Interviewer: The binder covers a surface made mostly of loops on a (2Fe-2S)-binding protein from Mycobacteriales.

The target sequence is: MATVTVQPSGVRFGAADGQTIMAAAEAAGYRWPTICGGNGECLVCHVEVLAHPDRLAPPSETESRAVRGISGDHGGRGDQVRLACQAAVHGDVVVRKRGVRARRQEPSA

The starting minibinder, 82 residues long, is: SDMFRGFSPEQRRRALRVLRPYVRLYRERGISSDAEFRRFIRDFFARHPEVLGFPPEDFAGLSADQLRNNFRVMARIVRRNQ

The predicted pose of the binder on its target:
């Protein structure tokens, strides 16, 4: 089991080997930003990888093309933009993303 | 699945009532500049965080073409939930 850490919020959750970042977050009770629901189409789920990008499975050509315009605006050394709905986790990783929040709880009545 | 994953049926219905008129407004308005389009998107999502479930800052890194694609996806969601 690997740990995904989300900055700046400090959210942390476990990911099974090969589980995507977004699927792991949802399994841990978080809502991840999305419009398309995780099919790689909308790019809203994108993250900047702050540490250990090699612990994510390599992107497909489709993912790589989709994020290229996003990558051009980042000035950080070692930053890599990935789609959280596509990026499978194989080890501990640190990403930057805003808007990851605990899933809304139902009122007790 | 779509942007409303994890919503109850009632939550989904409420969100669609908000989303449908904005999809229609966007098509009718004919927004022609990238700057105007970004302002429209930012204003819509800032006013309706309950529809998105997340803050609009996550659109800041996307190009105008990528944002237009997001509206195409939302229009498809609206059509499929008639």
């Amino acid at each position: 089991m690997a740990t995904v850490t989300v900055q700046p919020s400090g959210v942390r959750f476990g990911a099974a080997d090969g589980q995507t970042i977004m699927a792991a977050a949802e399994a841990a009770g978080y809502r991840w930003p999305t419009i398309c629901g995780g099919n790689g189409e909308c790019l809203v789920c994108h993250v900047e990888v702050l540490a250990h990008p090699d612990r994510l499975a390599p992107p497909s050509e489709t993912e790589s093309r989709a994020v290229r315009g996003i990558s051009g605006d980042h000035g950080g050394r070692g930053d890599q933009v990935r789609l959280a709905c596509q990026a499978a986790v194989h080890g501990d990783v640190v990403v930057r993303k805003r808007g990851v929040r605990a899933r809304r709880q139902e009122p007790s009545a | 699945s779509d942007m409303f994953r994890g919503f109850s049926p009632e939550q989904r219905r409420r969100a669609l009532r908000v989303l449908r008129p904005y999809v229609r407004l966007y098509r009718e308005r004919g927004i022609s500049s990238d700057a105007e389009f970004r302002r429209f998107i930012r204003d819509f999502f800032a006013r309706h965080p309950e529809v998105l479930g997340f803050p609009p800052e996550d659109f800041a890194g996307l190009s105008a073409d990528q944002l237009r694609n997001n509206f195409r996806v939302m229009a498809r969601i609206v059509r499929r939930n008639q």

What is that surface like?

Designer: It mixes hydrophobic side chains, cysteines, exposed backbone and charged residues. Every structure and binding effect we discuss is computed, not measured. Each candidate is compared with the parent sequence, meaning the best design up to that point.

Interviewer: Describe how the candidate with F44M and V73I binds compared with the starting design.

Designer: It is predicted to bind more tightly, and becomes the parent sequence. In the binder's fourth helix, Ile73 keeps valine's contacts with target Ile35, Cys36 and Glu41 and also reaches Cys42, so its extra carbon may improve the fit. Position 44, in the second helix, makes no lasting target contact either way, but I can't assign credit to one edit.

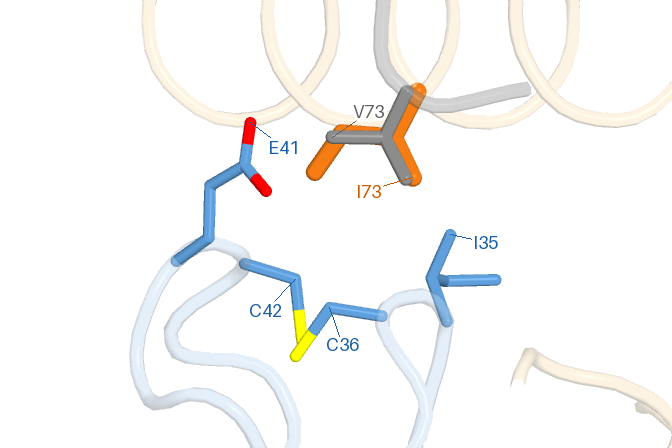
V73I is shown beside target Ile35, Cys36, Glu41 and Cys42, with the old side chain gray, the new one orange and target residues blue. The close-ups each come from a single predicted structure, whose polar contacts are dashed; a bond that most other predictions lack is treated as absent in the text.

Interviewer: With M3Y and R76P, does the binder still hold on as well?

Designer: No, its predicted hold is far weaker. In the binder's opening loop, Tyr3 still lies against target Ile35 but loses methionine's backbone hydrogen bond to it. Pro76 gives up a salt bridge to target Glu41, and proline may also distort the fourth helix.

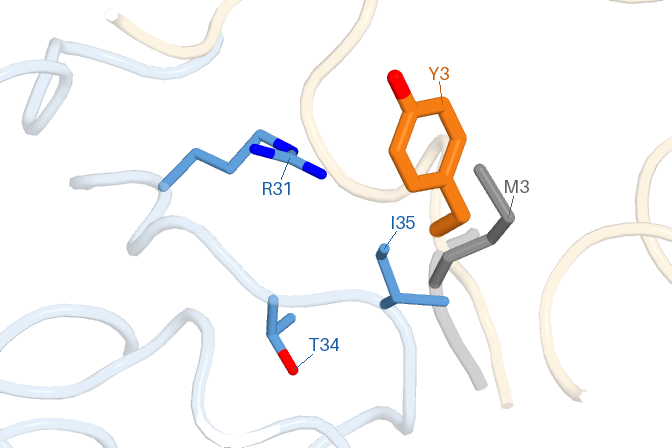
M3Y is shown with target Arg31, Thr34 and Ile35.

Interviewer: Is binding preserved with D2E and L62I?

Designer: No, it's predicted to fall. Both loop positions go from glancing contact to packing, Glu2 against target Cys36 and Ile62 against target His46. However, binder Ser1, Phe59 and Ile73 lose contacts with target Gly37, Val44 and Cys42, respectively, which may outweigh the gains.

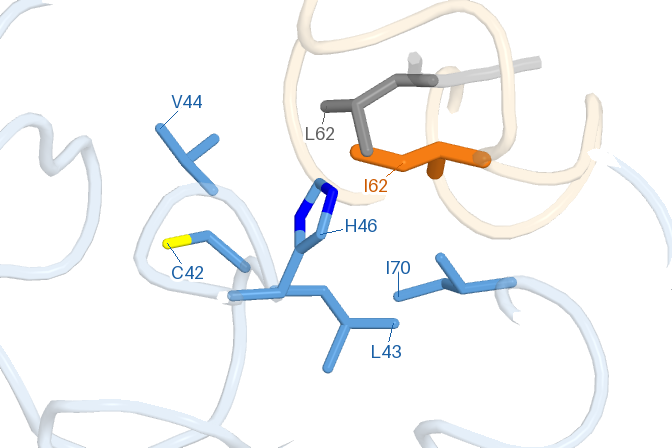
L62I is shown with target Cys42, Leu43, Val44, His46 and Ile70.

Interviewer: What's your verdict on D2V with I77A: a help, a hindrance, or neither?

Designer: A predicted hindrance. Val2 skims the target much as aspartate does, while Ala77, in the fourth helix, loses a faint contact with target Ile35. Binder Ser1 and Met3 also lose their hydrogen bonds to the target, suggesting a less secure opening loop.

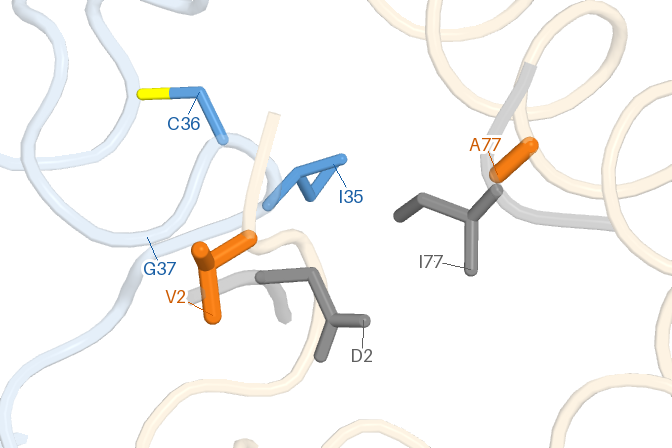
D2V and I77A are shown with target Ile35, Cys36 and Gly37.

Interviewer: I'm deciding whether to order the candidate with M3L and Q66E. Does it bind better or worse?

Designer: Far worse, by prediction. In the parent sequence, Met3 rests on target Ile35 and hydrogen-bonds through its backbone to that residue and Arg31, while Gln66, in the fourth helix, meets target Leu43. The candidate can't be placed reliably on the target, so its contacts are unknown.

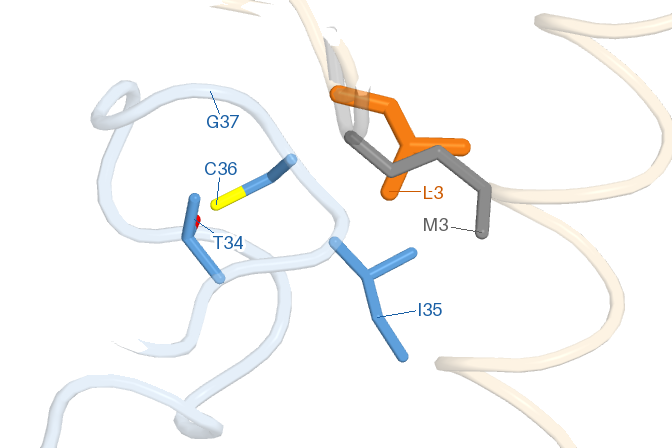
M3L is shown with target Thr34, Ile35, Cys36 and Gly37.

Interviewer: Hypothetically, would S1T with L62Y make binding worse or better?

Designer: Worse, in the model. Where leucine only grazes the surface, Tyr62 packs against and hydrogen-bonds to target Leu43, Val44 and His46. At the binder's tip, though, Thr1 loses serine's hydrogen bond to the backbone of target Gly37. Either edit could be responsible.

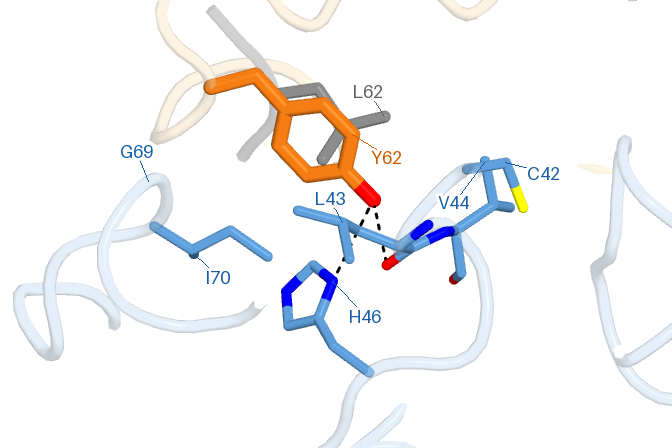
L62Y is shown with target residues including Leu43, Val44 and His46.

Interviewer: How does the candidate with M3R and F7L compare with the parent sequence?

Designer: It is expected to bind far more weakly, and has no dependable bound structure. The edits replace two opening-loop contacts, Met3 against target Ile35 and Phe7 against target Arg31. A charge beside that hydrophobic isoleucine could be costly, though this pair doesn't isolate it.

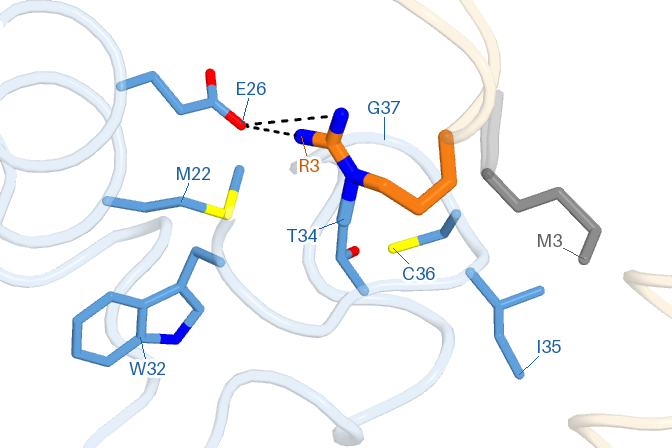
M3R is shown with target residues including Thr34, Ile35 and Cys36.

Interviewer: Does the binder hold on as well with F54D and A60G?

Designer: No, far less well by prediction, and its position on the target is uncertain. The binder's loop residue Phe54 normally covers target Pro33 and Ile35, a nonpolar patch that probably suits aspartate poorly. Ala60, in the third helix, only brushes target His46 in the parent sequence, but glycine could loosen that helix.

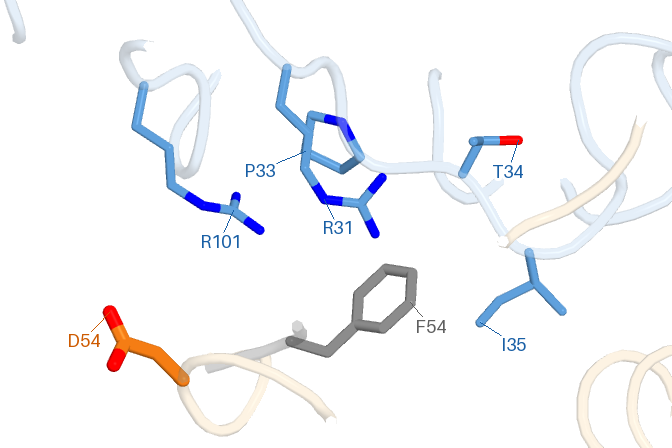
F54D, laid onto the parent sequence's pose, is shown with target residues including Pro33, Thr34 and Ile35.

Interviewer: Is binding preserved with R5D?

Designer: Yes, essentially preserved in the prediction, and the parent sequence stays. In the opening loop, Arg5 contacts target Met22, Thr34 and Gly37 and forms a salt bridge with Glu26. Asp5 merely skims target Arg31 and Gly37, so arginine's contacts seem dispensable.

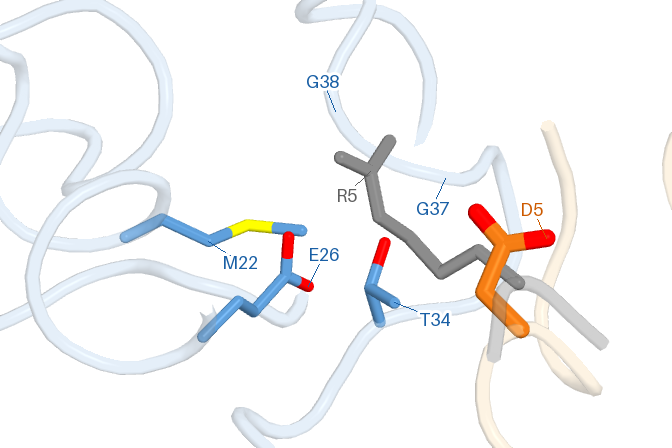
R5D is shown with target Met22, Glu26, Thr34, Gly37 and Gly38.

Interviewer: Is N70V a help, a hindrance, or neither?

Designer: Neither, really, as modelled. In the fourth helix, Asn70 touches target Ile35 and Cys42 and hydrogen-bonds to the latter's backbone. Valine keeps only the Ile35 contact, which may be enough here.

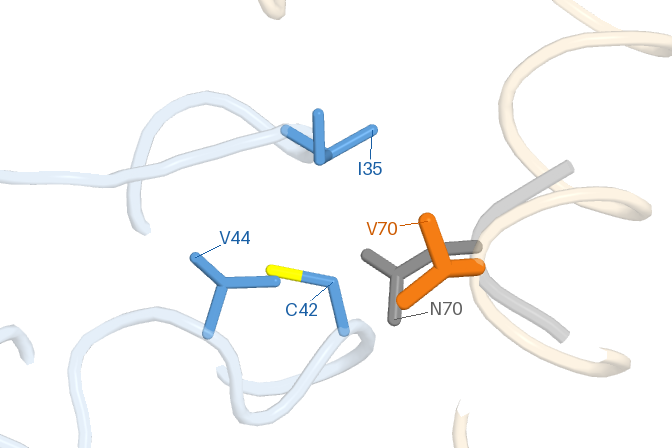
N70V is shown with target Ile35, Cys42 and Val44.

Interviewer: If I order R76L, should I expect better or worse binding?

Designer: Neither; predicted binding is about the same. Leucine removes the fourth helix's salt bridge to target Glu41, and binder Asn69 loses its hydrogen bond to that residue. This suggests the drop with M3Y and R76P involves more than the missing bridge.

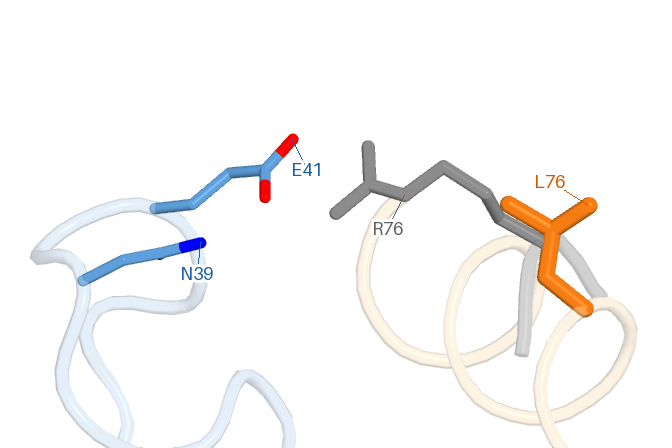
R76L is shown with target Asn39 and Glu41.

Interviewer: Would I73K make binding worse or better?

Designer: Far worse, the prediction says. Lys73 still touches target Glu41 but loses isoleucine's contacts with Ile35, Cys36 and Cys42. Binder Asn69 and Arg76 also lose their bonds to that glutamate. Despite the nearby negative charge, this site appears to need hydrophobic packing.

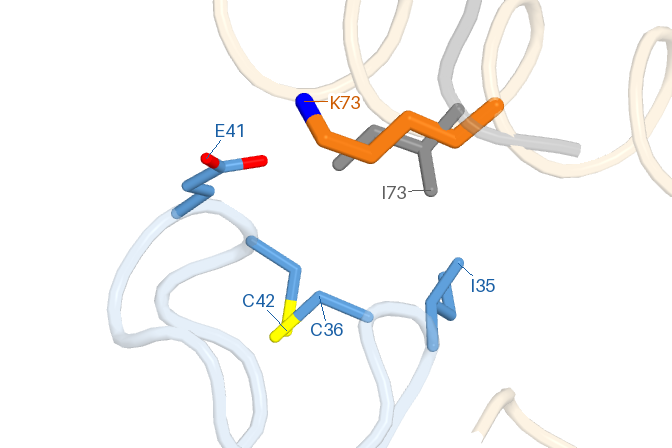
I73K is shown with target Ile35, Cys36, Glu41 and Cys42.

Interviewer: Describe how the candidate with R5A and F54D binds.

Designer: Far more weakly than the parent sequence, by prediction, with no trustworthy placement. Alanine removes the side chain that pairs with target Glu26, but R5D suggests that loss is tolerable. Suspicion therefore falls on Asp54, again bringing a charge to target Pro33 and Ile35.

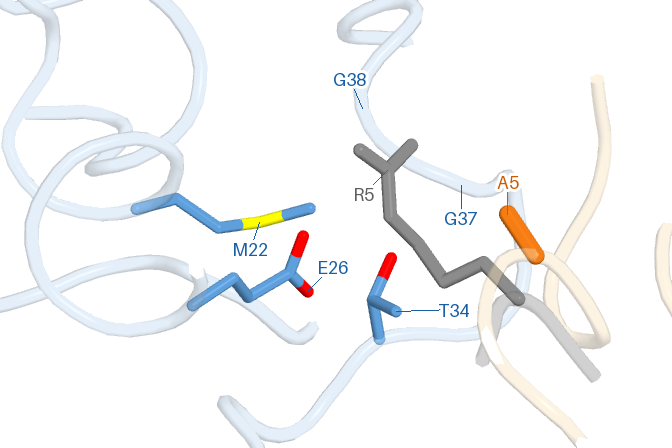
R5A is shown with target Met22, Glu26, Thr34, Gly37 and Gly38.

Interviewer: With F7S and Q11M, does it hold on as well as before?

Designer: No, its computed hold is much weaker. Binder Phe7 lies against target Arg31, whereas the small Ser7 only grazes target Arg103. Position 11, in the first helix, stays at the fringe near target Glu106. Losing the aromatic ring is a plausible cause, though not an isolated one.

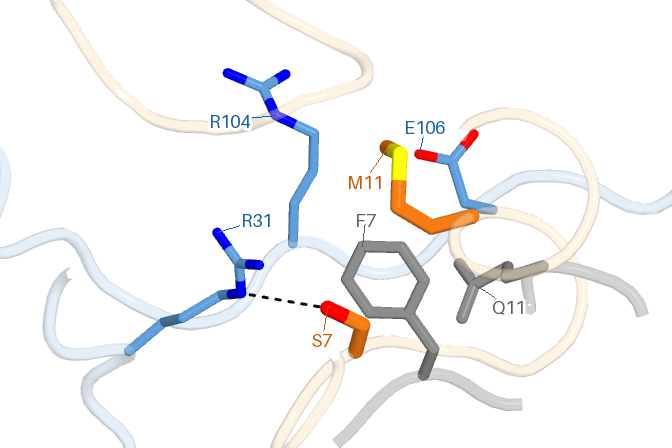
F7S and Q11M are shown with target Arg31, Arg104 and Glu106.

Interviewer: Is binding preserved with M3R and Q66M?

Designer: No, it's predicted to fall sharply. The side chains that meet target Ile35 and Leu43 both change, and no reliable complex emerges. Every candidate replacing binder Met3 fares far worse, although each carries a second edit.

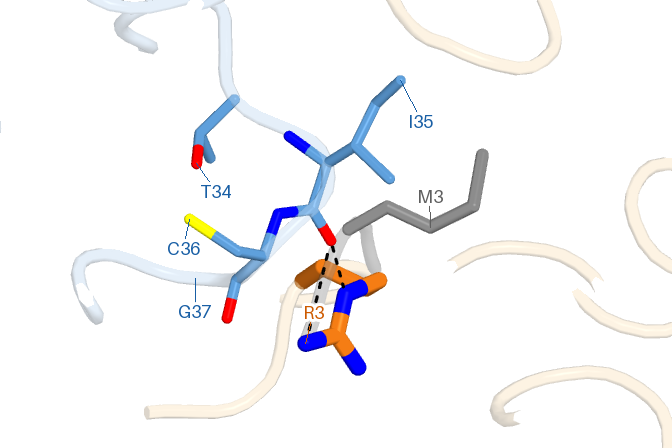
M3R is shown with target Thr34, Ile35, Cys36 and Gly37.

Interviewer: What's your verdict on E10R with F54I?

Designer: A large predicted help, and both edits enter the parent sequence. In the first helix, Arg10 forms a salt bridge with target Glu106, where glutamate has no stable contact. Ile54 keeps phenylalanine's contacts with target Pro33 and Ile35 and adds Val44. Charge pairing and a closer hydrophobic fit may both contribute, even as binder Arg76 loses its bridge to target Glu41.

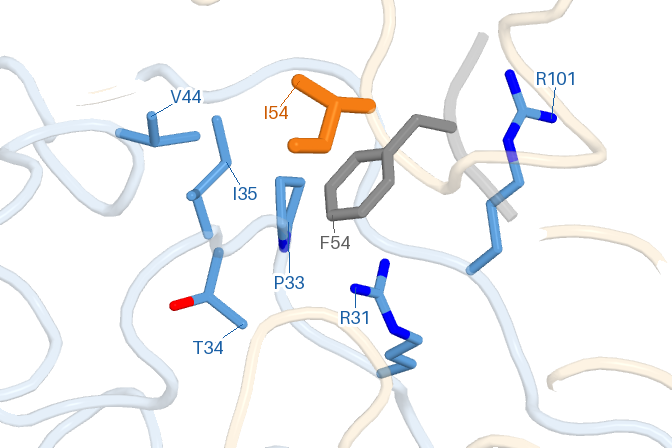
F54I is shown with target residues including Pro33, Ile35 and Val44.

Interviewer: Suppose I order L62Y alone on this new parent sequence. Better or worse?

Designer: Worse; predicted binding drops. Leu62 here touches target Leu43 and Ile70. Tyrosine keeps both and adds hydrogen bonds to target Leu43, Val44 and His46. Yet binder Arg10 loses its salt bridge and Ile54 its contact with target Pro33, so accommodating the larger ring may shift the binder.

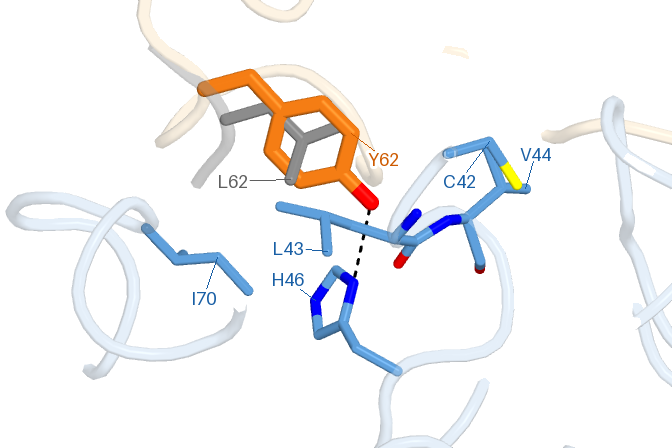
L62Y is shown with target Cys42, Leu43, Val44, His46 and Ile70.

Interviewer: Hypothetically, would F37V make it worse or better?

Designer: Better, as computed, and it joins the parent sequence. Neither side chain at this second-helix position makes a lasting target contact, so direct contacts don't explain the gain. Binder Arg72 and Arg76 gain salt bridges to target Glu41, perhaps through repacking within the binder.

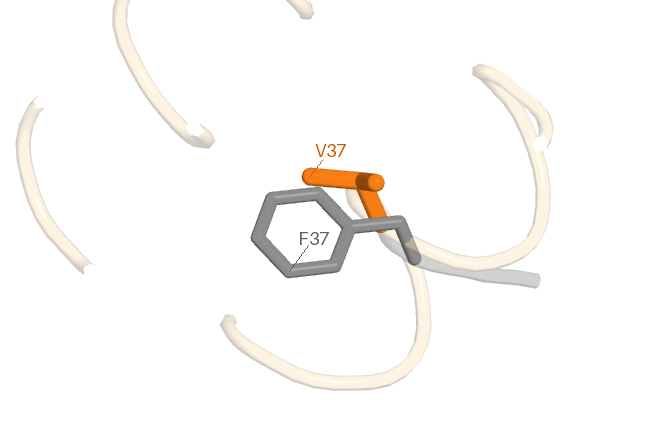
F37V is shown with no target residue close enough to draw.

Interviewer: How does the candidate with D2G and I54N bind compared with the parent sequence?

Designer: About equally well, by prediction, so neither edit is kept. Gly2 replaces aspartate's light touch with a backbone hydrogen bond to target Gly37, while binder Ser1 loses its own. Asn54 keeps target Pro33 but trades Ile35 and Val44 for a hydrogen bond to the Thr34 backbone. Binder Phe45 now meets target Ile35, possibly compensating.

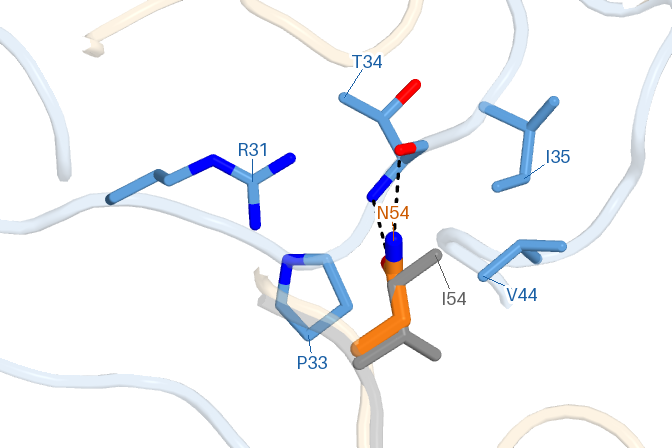
I54N is shown with target Arg31, Pro33, Thr34, Ile35 and Val44.

Interviewer: Which design comes out best overall?

Designer: The one carrying E10R, F37V, F44M, F54I and V73I. It is predicted to bind far better than the start, with a confidently modelled interface.

Its sequence is: SDMFRGFSPRQRRRALRVLRPYVRLYRERGISSDAEVRRFIRDMFARHPEVLGIPPEDFAGLSADQLRNNFRIMARIVRRNQ

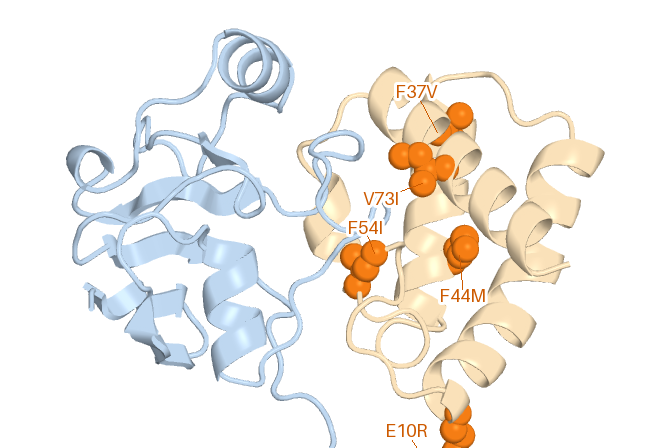
The whole final complex is shown with the target pale blue, the binder pale orange and side chains that differ from the start as orange spheres.

Interviewer: So what does this target want from a binder?

Designer: The predictions favor hydrophobic cover over target Ile35 and its neighbors, supplied by binder Met3, Ile54, Phe59, Ile73 and Met74. The evidence is most direct at position 73, while 59 and 74 are supported by contacts alone. Paired edits also favor keeping Phe7 against target Arg31 and Gln66 against target Leu43, and suggest that position 54 can accept neutral asparagine.

Polar contacts look more negotiable. Binder Arg5, Asn70 and Arg76 each tolerate a replacement, and Arg10's salt bridge doesn't persist in the final model. Away from the interface, valine is favored over phenylalanine at binder position 37.

The predictions argue against lysine at 73 and tyrosine at 62, despite the latter's extra hydrogen bonds. With less certainty, because those edits come in pairs, they also argue against aspartate at 54, proline in the fourth helix and replacing Met3.